Mutations in a minibinder directed at a DUF1311 domain-containing protein

The target, from a DUF1311 domain-containing protein of a Candidatus Melainabacteria bacterium, had the sequence: MSDRSCSPAQIDAIATQLNAGNRDASNRLINECTLNLPGATQYFNDFRQNGEAILNGDPAATQRSEGIFRELANQERQLWSSMRDAANNRNPNGLCKMEIVEDAQAGPRINLTGDKCN

The starting minibinder, 67 residues long, had the sequence: MTLNEMKEEFPKMSFRELIIFLKAEMPEYSKFSDEELEKKFGSAKTMKRKLRPLLGKILSEKELKKN

Here is the predicted structure of the unmutated complex.
Amino acid sequence: MSDRSCSPAQIDAIATQLNAGNRDASNRLINECTLNLPGATQYFNDFRQNGEAILNGDPAATQRSEGIFRELANQERQLWSSMRDAANNRNPNGLCKMEIVEDAQAGPRINLTGDKCN
Amino acid sequence: MTLNEMKEEFPKMSFRELIIFLKAEMPEYSKFSDEELEKKFGSAKTMKRKLRPLLGKILSEKELKKN
């Protein structure tokens, strides 16, 4: 699933930038892969086509939108875990550490940490 | 605007700026008044959450159009 949004070469590039401590380059490459997830496309298309019903509180539209959001969150977790694992496997002492932070309402997000993650 | 530039600005945007952004990038939403959109989204926090997954796709479409 996550491999279809990112090639092995892209994951290798992300791991390299994380290990090297390049925060902005890492974020840029991670975001490029994340926007290619099938769930991201599905969410965008649904919001563009059905956003009015969603915002008006139509129960069926709201349930569908929430389902897509949750599936995207699952895809994000899987993709981001693969990136984190690749970076850690190459260099456990890499300068940026990738954390996947959960929020009950907002879903998962990335946090890059490290004293020298610049 | 590049994805990089928008990523840096998006977390800083006010509720009003987010409404302007949405209307500019998805003209379908211009039919709602600003007050209607404020009520429907409820807060800047909620609006950021709902718009975050859209950001990359919106900017990617704009880059293709530049060619």
């Amino acid at each position: 699933m996550s491999d279809r949004s990112c090639s092995p070469a892209q994951i290798d590039a992300i791991a390299t930038q994380l290990n090297a401590g390049n925060r902005d380059a890492s974020n840029r490459l991670i975001n490029e892969c994340t926007l290619n997830l099938p769930g991201a496309t599905q969410y965008f298309n649904d919001f563009r086509q059905n956003g009015e019903a969603i915002l008006n509180g139509d129960p069926a539209a709201t349930q569908r939108s929430e389902g897509i959001f949750r599936e995207l969150a699952n895809q994000e977790r899987q993709l981001w875990s693969s990136m984190r694992d690749a970076a850690n496997n190459r260099n456990p002492n890499g300068l940026c550490k990738m954390e996947i932070v959960e929020d009950a309402q907002a879903g998962p997000r990335i946090n890059l940490t490290g004293d020298k993650c610049n | 605007m590049t994805l990089n530039e928008m990523k840096e600005e998006f977390p800083k945007m006010s509720f009003r700026e987010l409404i302007i952004f949405l209307k500019a990038e998805m003209p379908e939403y211009s039919k709602f008044s600003d007050e209607e959109l404020e009520k429907k989204f409820g807060s800047a926090k909620t609006m950021k959450r709902k718009l975050r997954p859209l950001l990359g796709k919106i900017l990617s479409e704009k880059e293709l159009k530049k060619n």

The site was largely helical and centred on target Y43, F44 and F47, with L55 alongside. Binder M26, Y29, F41, L51, P53 and L54 covered this hydrophobic patch. Around it, binder E28, K31 and R52 formed salt bridges with target R48, E52 and E76, respectively, while the binder's first helix lay near target D24 and N31. All structures and outcomes described here were computed, and no binding was measured.

1. There was reason to expect that F32H would make binding much weaker than in the starting design. Binder F32, in a loop, had rested against target E52, and the histidine variant could not be placed reliably on the target. Histidine is smaller and more polar than phenylalanine, so the loop may have depended on a nonpolar ring. The starting design remained the current lead.

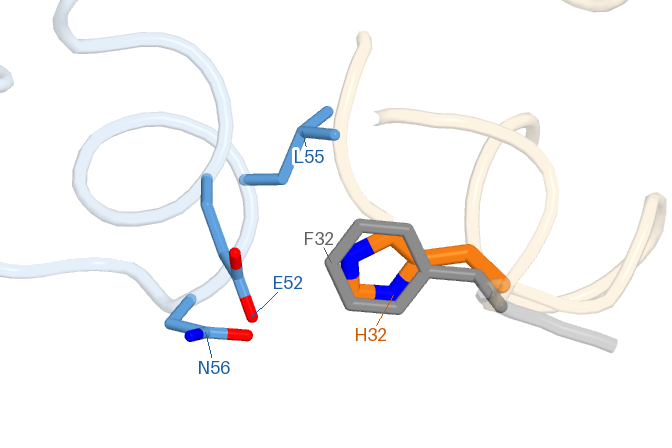
F32H beside target E52, L55 and N56, with the old side chain gray, the new one orange and target residues blue. In every panel, a dashed line is a polar contact in that particular model; a bond that most other predictions lack is treated as absent in the text.

2. Binding was evaluated for E25Q, which was predicted neither to help nor to hurt appreciably. Binder E25, in helix 2, had only grazed target R48, and glutamine made no lasting contact, suggesting that the charge contributed little. Elsewhere, binder R52 exchanged its salt bridge with target E76 for a hydrogen bond to target N31, and binder M26 lost touch with target R48. The mutation was not kept.

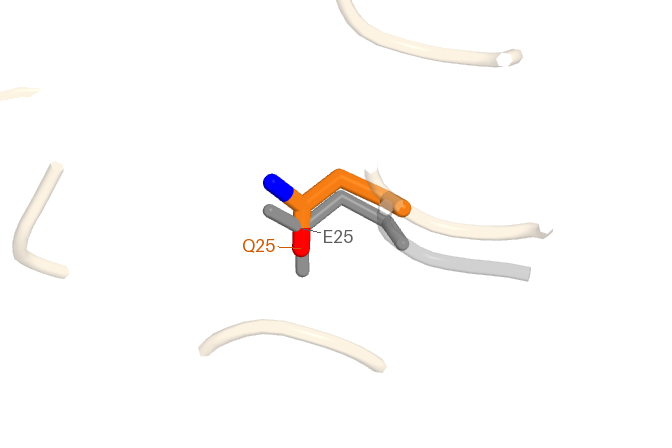
E25Q, with no target residue near enough to be drawn.

3. When E8H+Y29N was introduced, the modelled complex was weaker. Binder E8 had sat near the like charge of target D24. Binder Y29, in helix 3, had lain against target F47, G51 and L55 and hydrogen-bonded to the F47 backbone. The variant had no dependable docked position and was set aside. Shortening tyrosine to asparagine plausibly cost more than any relief of repulsion returned, although the mutations were not tested separately.

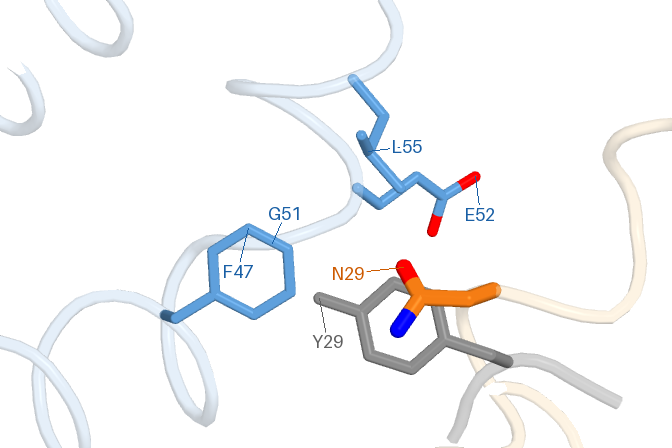
Y29N with target F47, G51, E52 and L55.

4. L51F appeared, in the prediction, to hurt binding severely. Binder L51, in helix 5, had touched target F47, and with phenylalanine there the binding arrangement became uncertain. Both residues are hydrophobic, so the likelier difficulty was fitting a larger, rigid ring into space suited to leucine. L51 was retained.

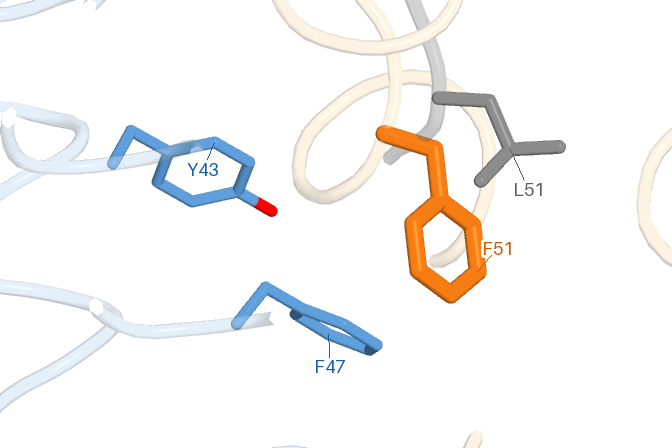
L51F next to target Y43 and F47.

5. The Y29E+K57Y variant showed reduced predicted binding. Binder K57, in helix 5, had hydrogen-bonded to target T41 and the backbone of target L35 while lying along target T41 and F44. Tyrosine would struggle to reproduce that flexible reach, and glutamate at binder position 29 would bring a charge to the hydrophobic patch. No reliable complex emerged, and either mutation could have been responsible. Neither was kept.

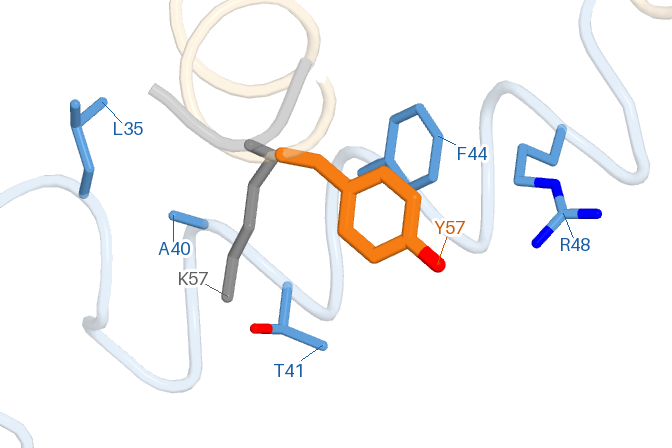
K57Y among target L35, A40, T41, F44 and R48.

6. E8V+R52H could be expected to make binding much weaker. Valine removed the binder's negative charge near target D24, while histidine, short and mostly neutral, was a poor substitute for binder R52 in its salt bridge with target E76. The variant's placement was uncertain. That bridge had disappeared harmlessly in design 2, however, so its loss alone seemed an insufficient explanation. The current lead was unchanged.

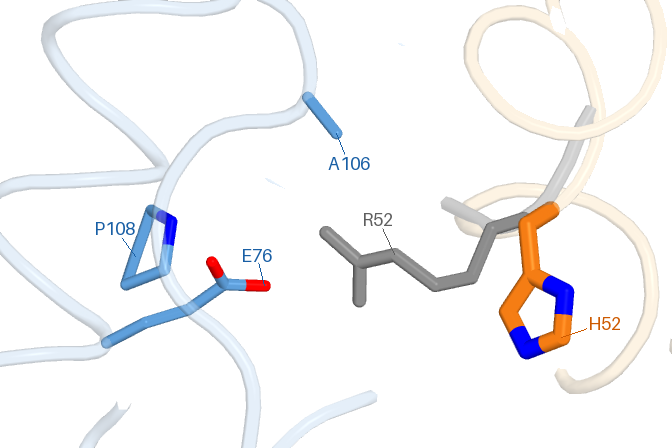
R52H, with the variant superposed on the earlier design's pose, near target E76, A106 and P108.

7. Evaluation of K7Q+L59Y indicated a large gain in predicted binding. Binder K7, in helix 1, had touched target N31, whereas Q7 made no persistent contact and binder L3 now met N31. Binder position 59, in helix 5, did not steadily engage the target as either leucine or tyrosine. These contacts did not account for so large a gain, and neither mutation could be credited individually. The double mutant became the current lead.

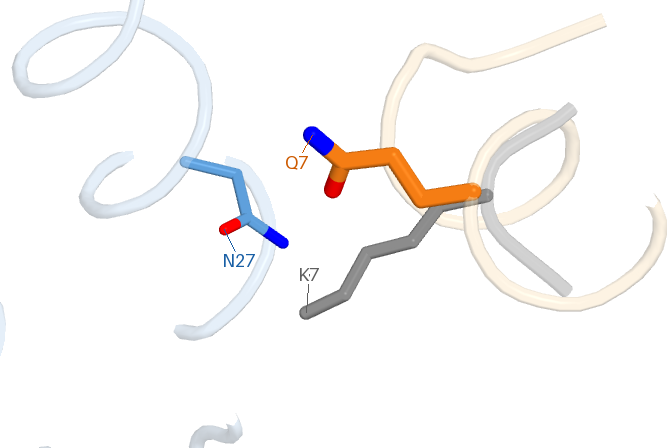
K7Q near target N27, with the earlier binder superposed on the variant's pose.

8. With T2D introduced, the computed complex was tighter. Binder T2, in the N-terminal loop, had made no regular contact, but aspartate formed a salt bridge with target R28. Binder K57 also gained contact with target A40. The benefit probably came from giving a previously unused position a charge complementary to the nearby arginine. T2D was carried forward.

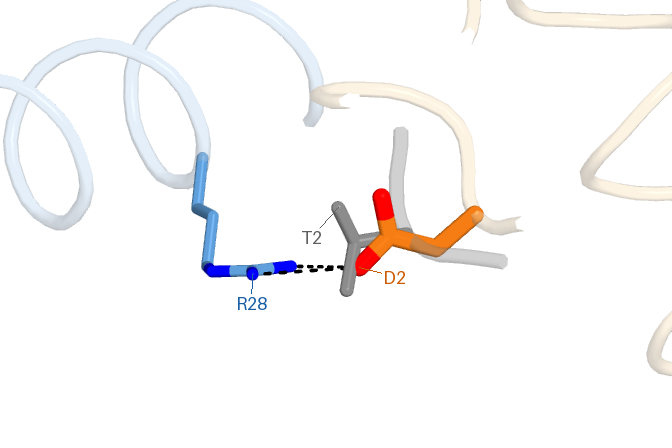
T2D and target R28, with the earlier binder superposed on the variant's pose.

9. L54I seemed to hurt predicted binding badly. Like leucine, isoleucine at this helix 5 position touched target Y43, F44 and F47. Binder I58 gained contact with target F44, and binder L3 lost target N31, but these shifts hardly explained the size of the effect. Isoleucine branches closer to the backbone, which may have spoiled the fit among the aromatic rings or destabilized the helix. The mutation was discarded.

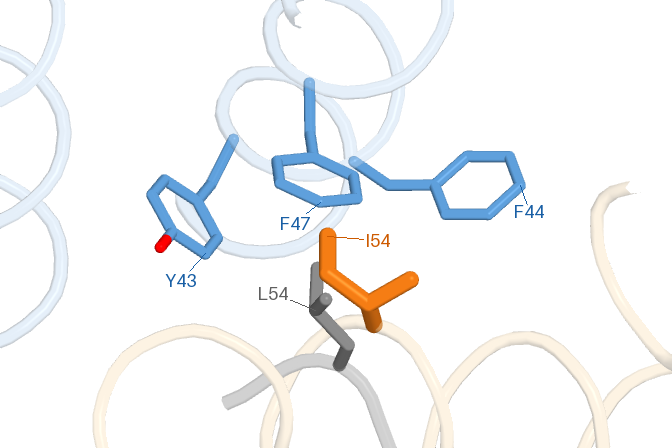
L54I against target Y43, F44 and F47.

10. The N4L variant showed improved binding in the model. Binder N4, in helix 1, had hydrogen-bonded to target N31; leucine instead nestled against target D24, N27 and R28. Although polar, these residues offer carbon surface along their side chains, and covering it may have outweighed the lost bond. Binder K50 gained contact with target L55, while binder L22, E28 and Y29 lost contact with target F47, R48 and G51, respectively. N4L joined the current lead.

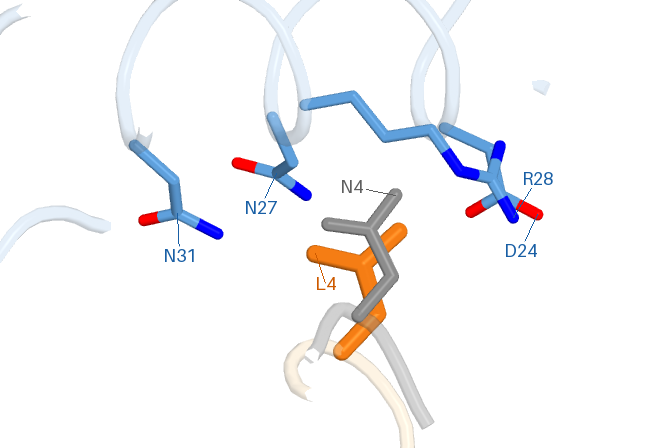
N4L with target D24, N27, R28 and N31.

11. There were grounds to expect much weaker binding from R49K+L54V. Binder R49, in helix 5, had formed a salt bridge with target E66, hydrogen-bonded to the target Q105 backbone and leaned on target F69 and Q105, despite the like charge of target R70 nearby. Lysine kept only the packing. Binder V54 still reached target Y43, F44 and F47, though it shared isoleucine's early branching. New contacts from binder R52 to target E76 and binder P53 to target L72 evidently did not compensate, and the pair was dropped.

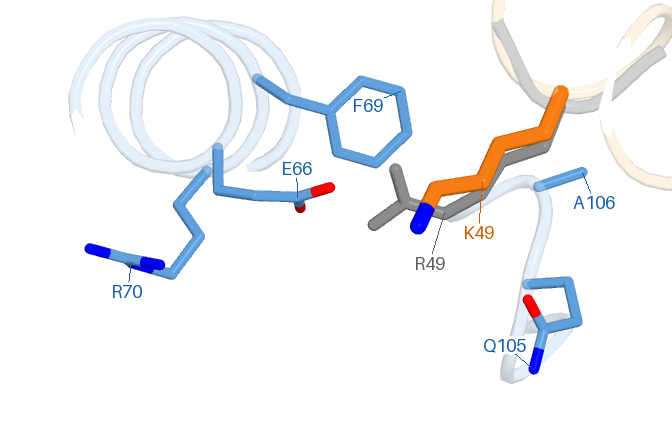
R49K near target E66, F69, R70, Q105 and A106.

12. Binding was assessed for D2E+K50R, which was predicted to hurt it greatly. Binder E2 preserved the salt bridge to target R28. Binder R50, in helix 5, kept the backbone hydrogen bond to target Y43 but traded contact with target L55 for a hydrogen bond to target S65. Binder K57 lost its bond to the target L35 backbone, although binder L22, E28 and R49 gained packing. The longer side chains may have shifted the interface, but their effects could not be separated. Neither was adopted.

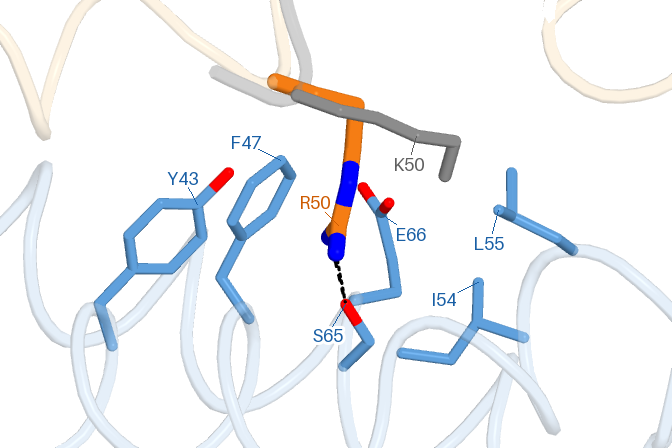
K50R with target Y43, F47, I54, L55, S65 and E66.

13. When R49K was introduced alone, the predicted complex was much weaker. Binder K49 touched only target Q105, losing the bond to its backbone, the salt bridge to target E66 and the contact with target F69; binder E28 regained target R48. Since the charge was conserved, arginine's reach and flat, hydrogen-bonding guanidinium group probably mattered. This mutation could also have explained design 11 without any contribution from L54V. R49 stayed.

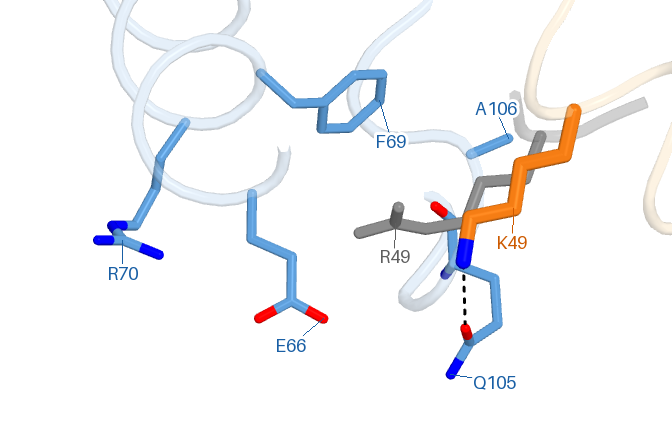
R49K as a single mutation, with target E66, F69, R70, Q105 and A106.

14. M26V+P53W appeared strongly detrimental to modelled binding. Binder M26, in a loop, had contacted target F44 and F47, and binder P53, in helix 5, had sat against target Y43 and F69. The variant could not be docked with confidence. Valine may have been too short, tryptophan too bulky, or both, and the current lead stood.

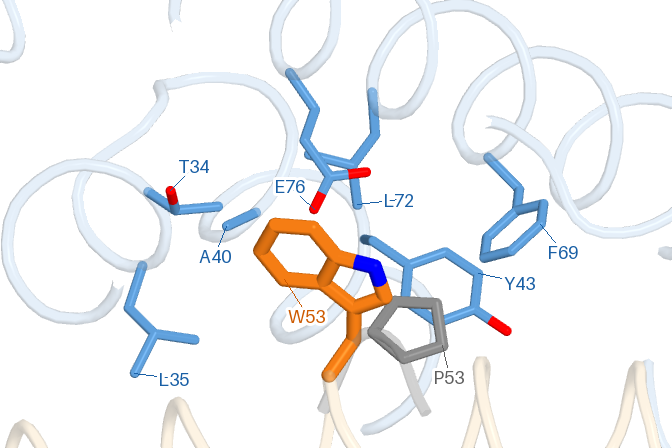
P53W amid target T34, L35, A40, Y43, F69, L72 and E76.

15. The L3A+F41K variant showed sharply reduced predicted binding. Binder L3 had touched target N31, and binder F41, in helix 4, had covered target F47 and L55. No trustworthy arrangement was obtained. Placing a charge against the hydrophobic patch was a plausible cause, though trimming L3 might also have contributed. Both mutations were rejected.

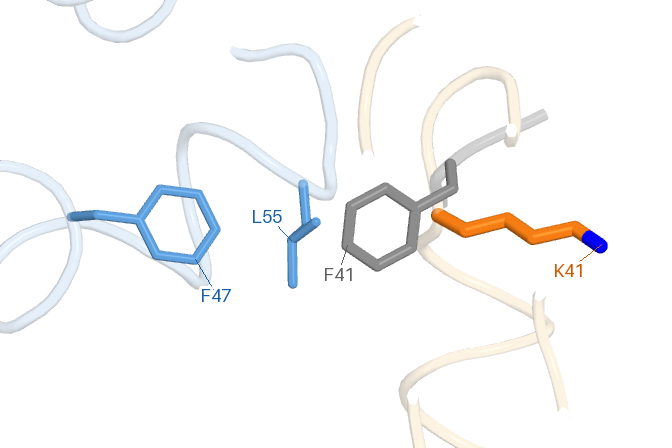
F41K facing target F47 and L55.

16. There was reason to expect that L4F would weaken binding. Phenylalanine at binder position 4 kept contact with target N27 but lost target D24 and R28. Binder E28 and Y29 picked up target R48 and L55, respectively, without offsetting the loss. The rigid ring presumably followed this surface less closely than leucine, which was retained.

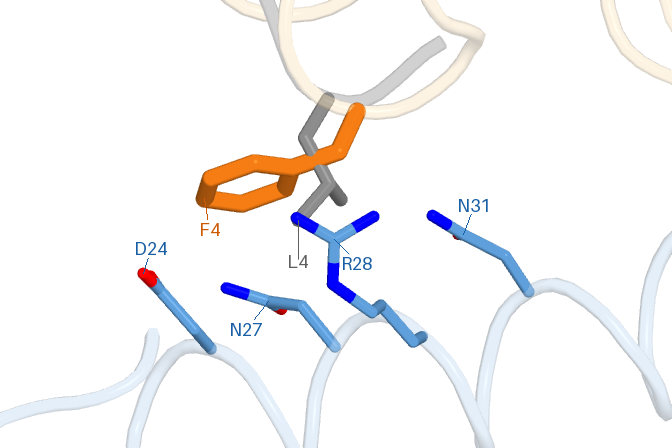
L4F beside target D24, N27, R28 and N31.

The best design overall was design 10, which carried T2D+N4L+K7Q+L59Y. It was predicted to bind much better than the starting minibinder, with a confidently modelled interface in which binder Q7 hydrogen-bonded to target N31. Its sequence was: MDLLEMQEEFPKMSFRELIIFLKAEMPEYSKFSDEELEKKFGSAKTMKRKLRPLLGKIYSEKELKKN

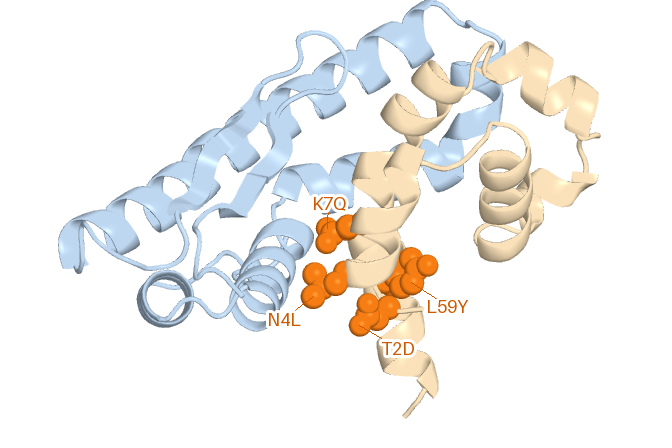
The whole final complex, with the target pale blue, the binder pale orange and the side chains that differ from the start as orange spheres.

The predictions favored close, hydrophobic coverage of target Y43, F44, F47 and L55. Binder L51 and L54 were preferred to phenylalanine and isoleucine, respectively, and F32 to histidine beside target E52. Keeping binder M26, Y29, F41, P53 and K57 also appeared prudent, though each was changed only in a double mutant. At the margins, the predictions favored arginine at binder position 49 for target E66, F69 and Q105, aspartate at position 2 for target R28, and a medium-sized aliphatic residue at position 4 for target D24, N27 and R28. Binder Q7 and Y59 were supported only as a pair. The changes to avoid were added bulk or charge at the aromatic patch, loss of the binder's own rings, and seemingly conservative exchanges at positions 49 and 54, where side-chain shape appeared to matter as much as chemical class.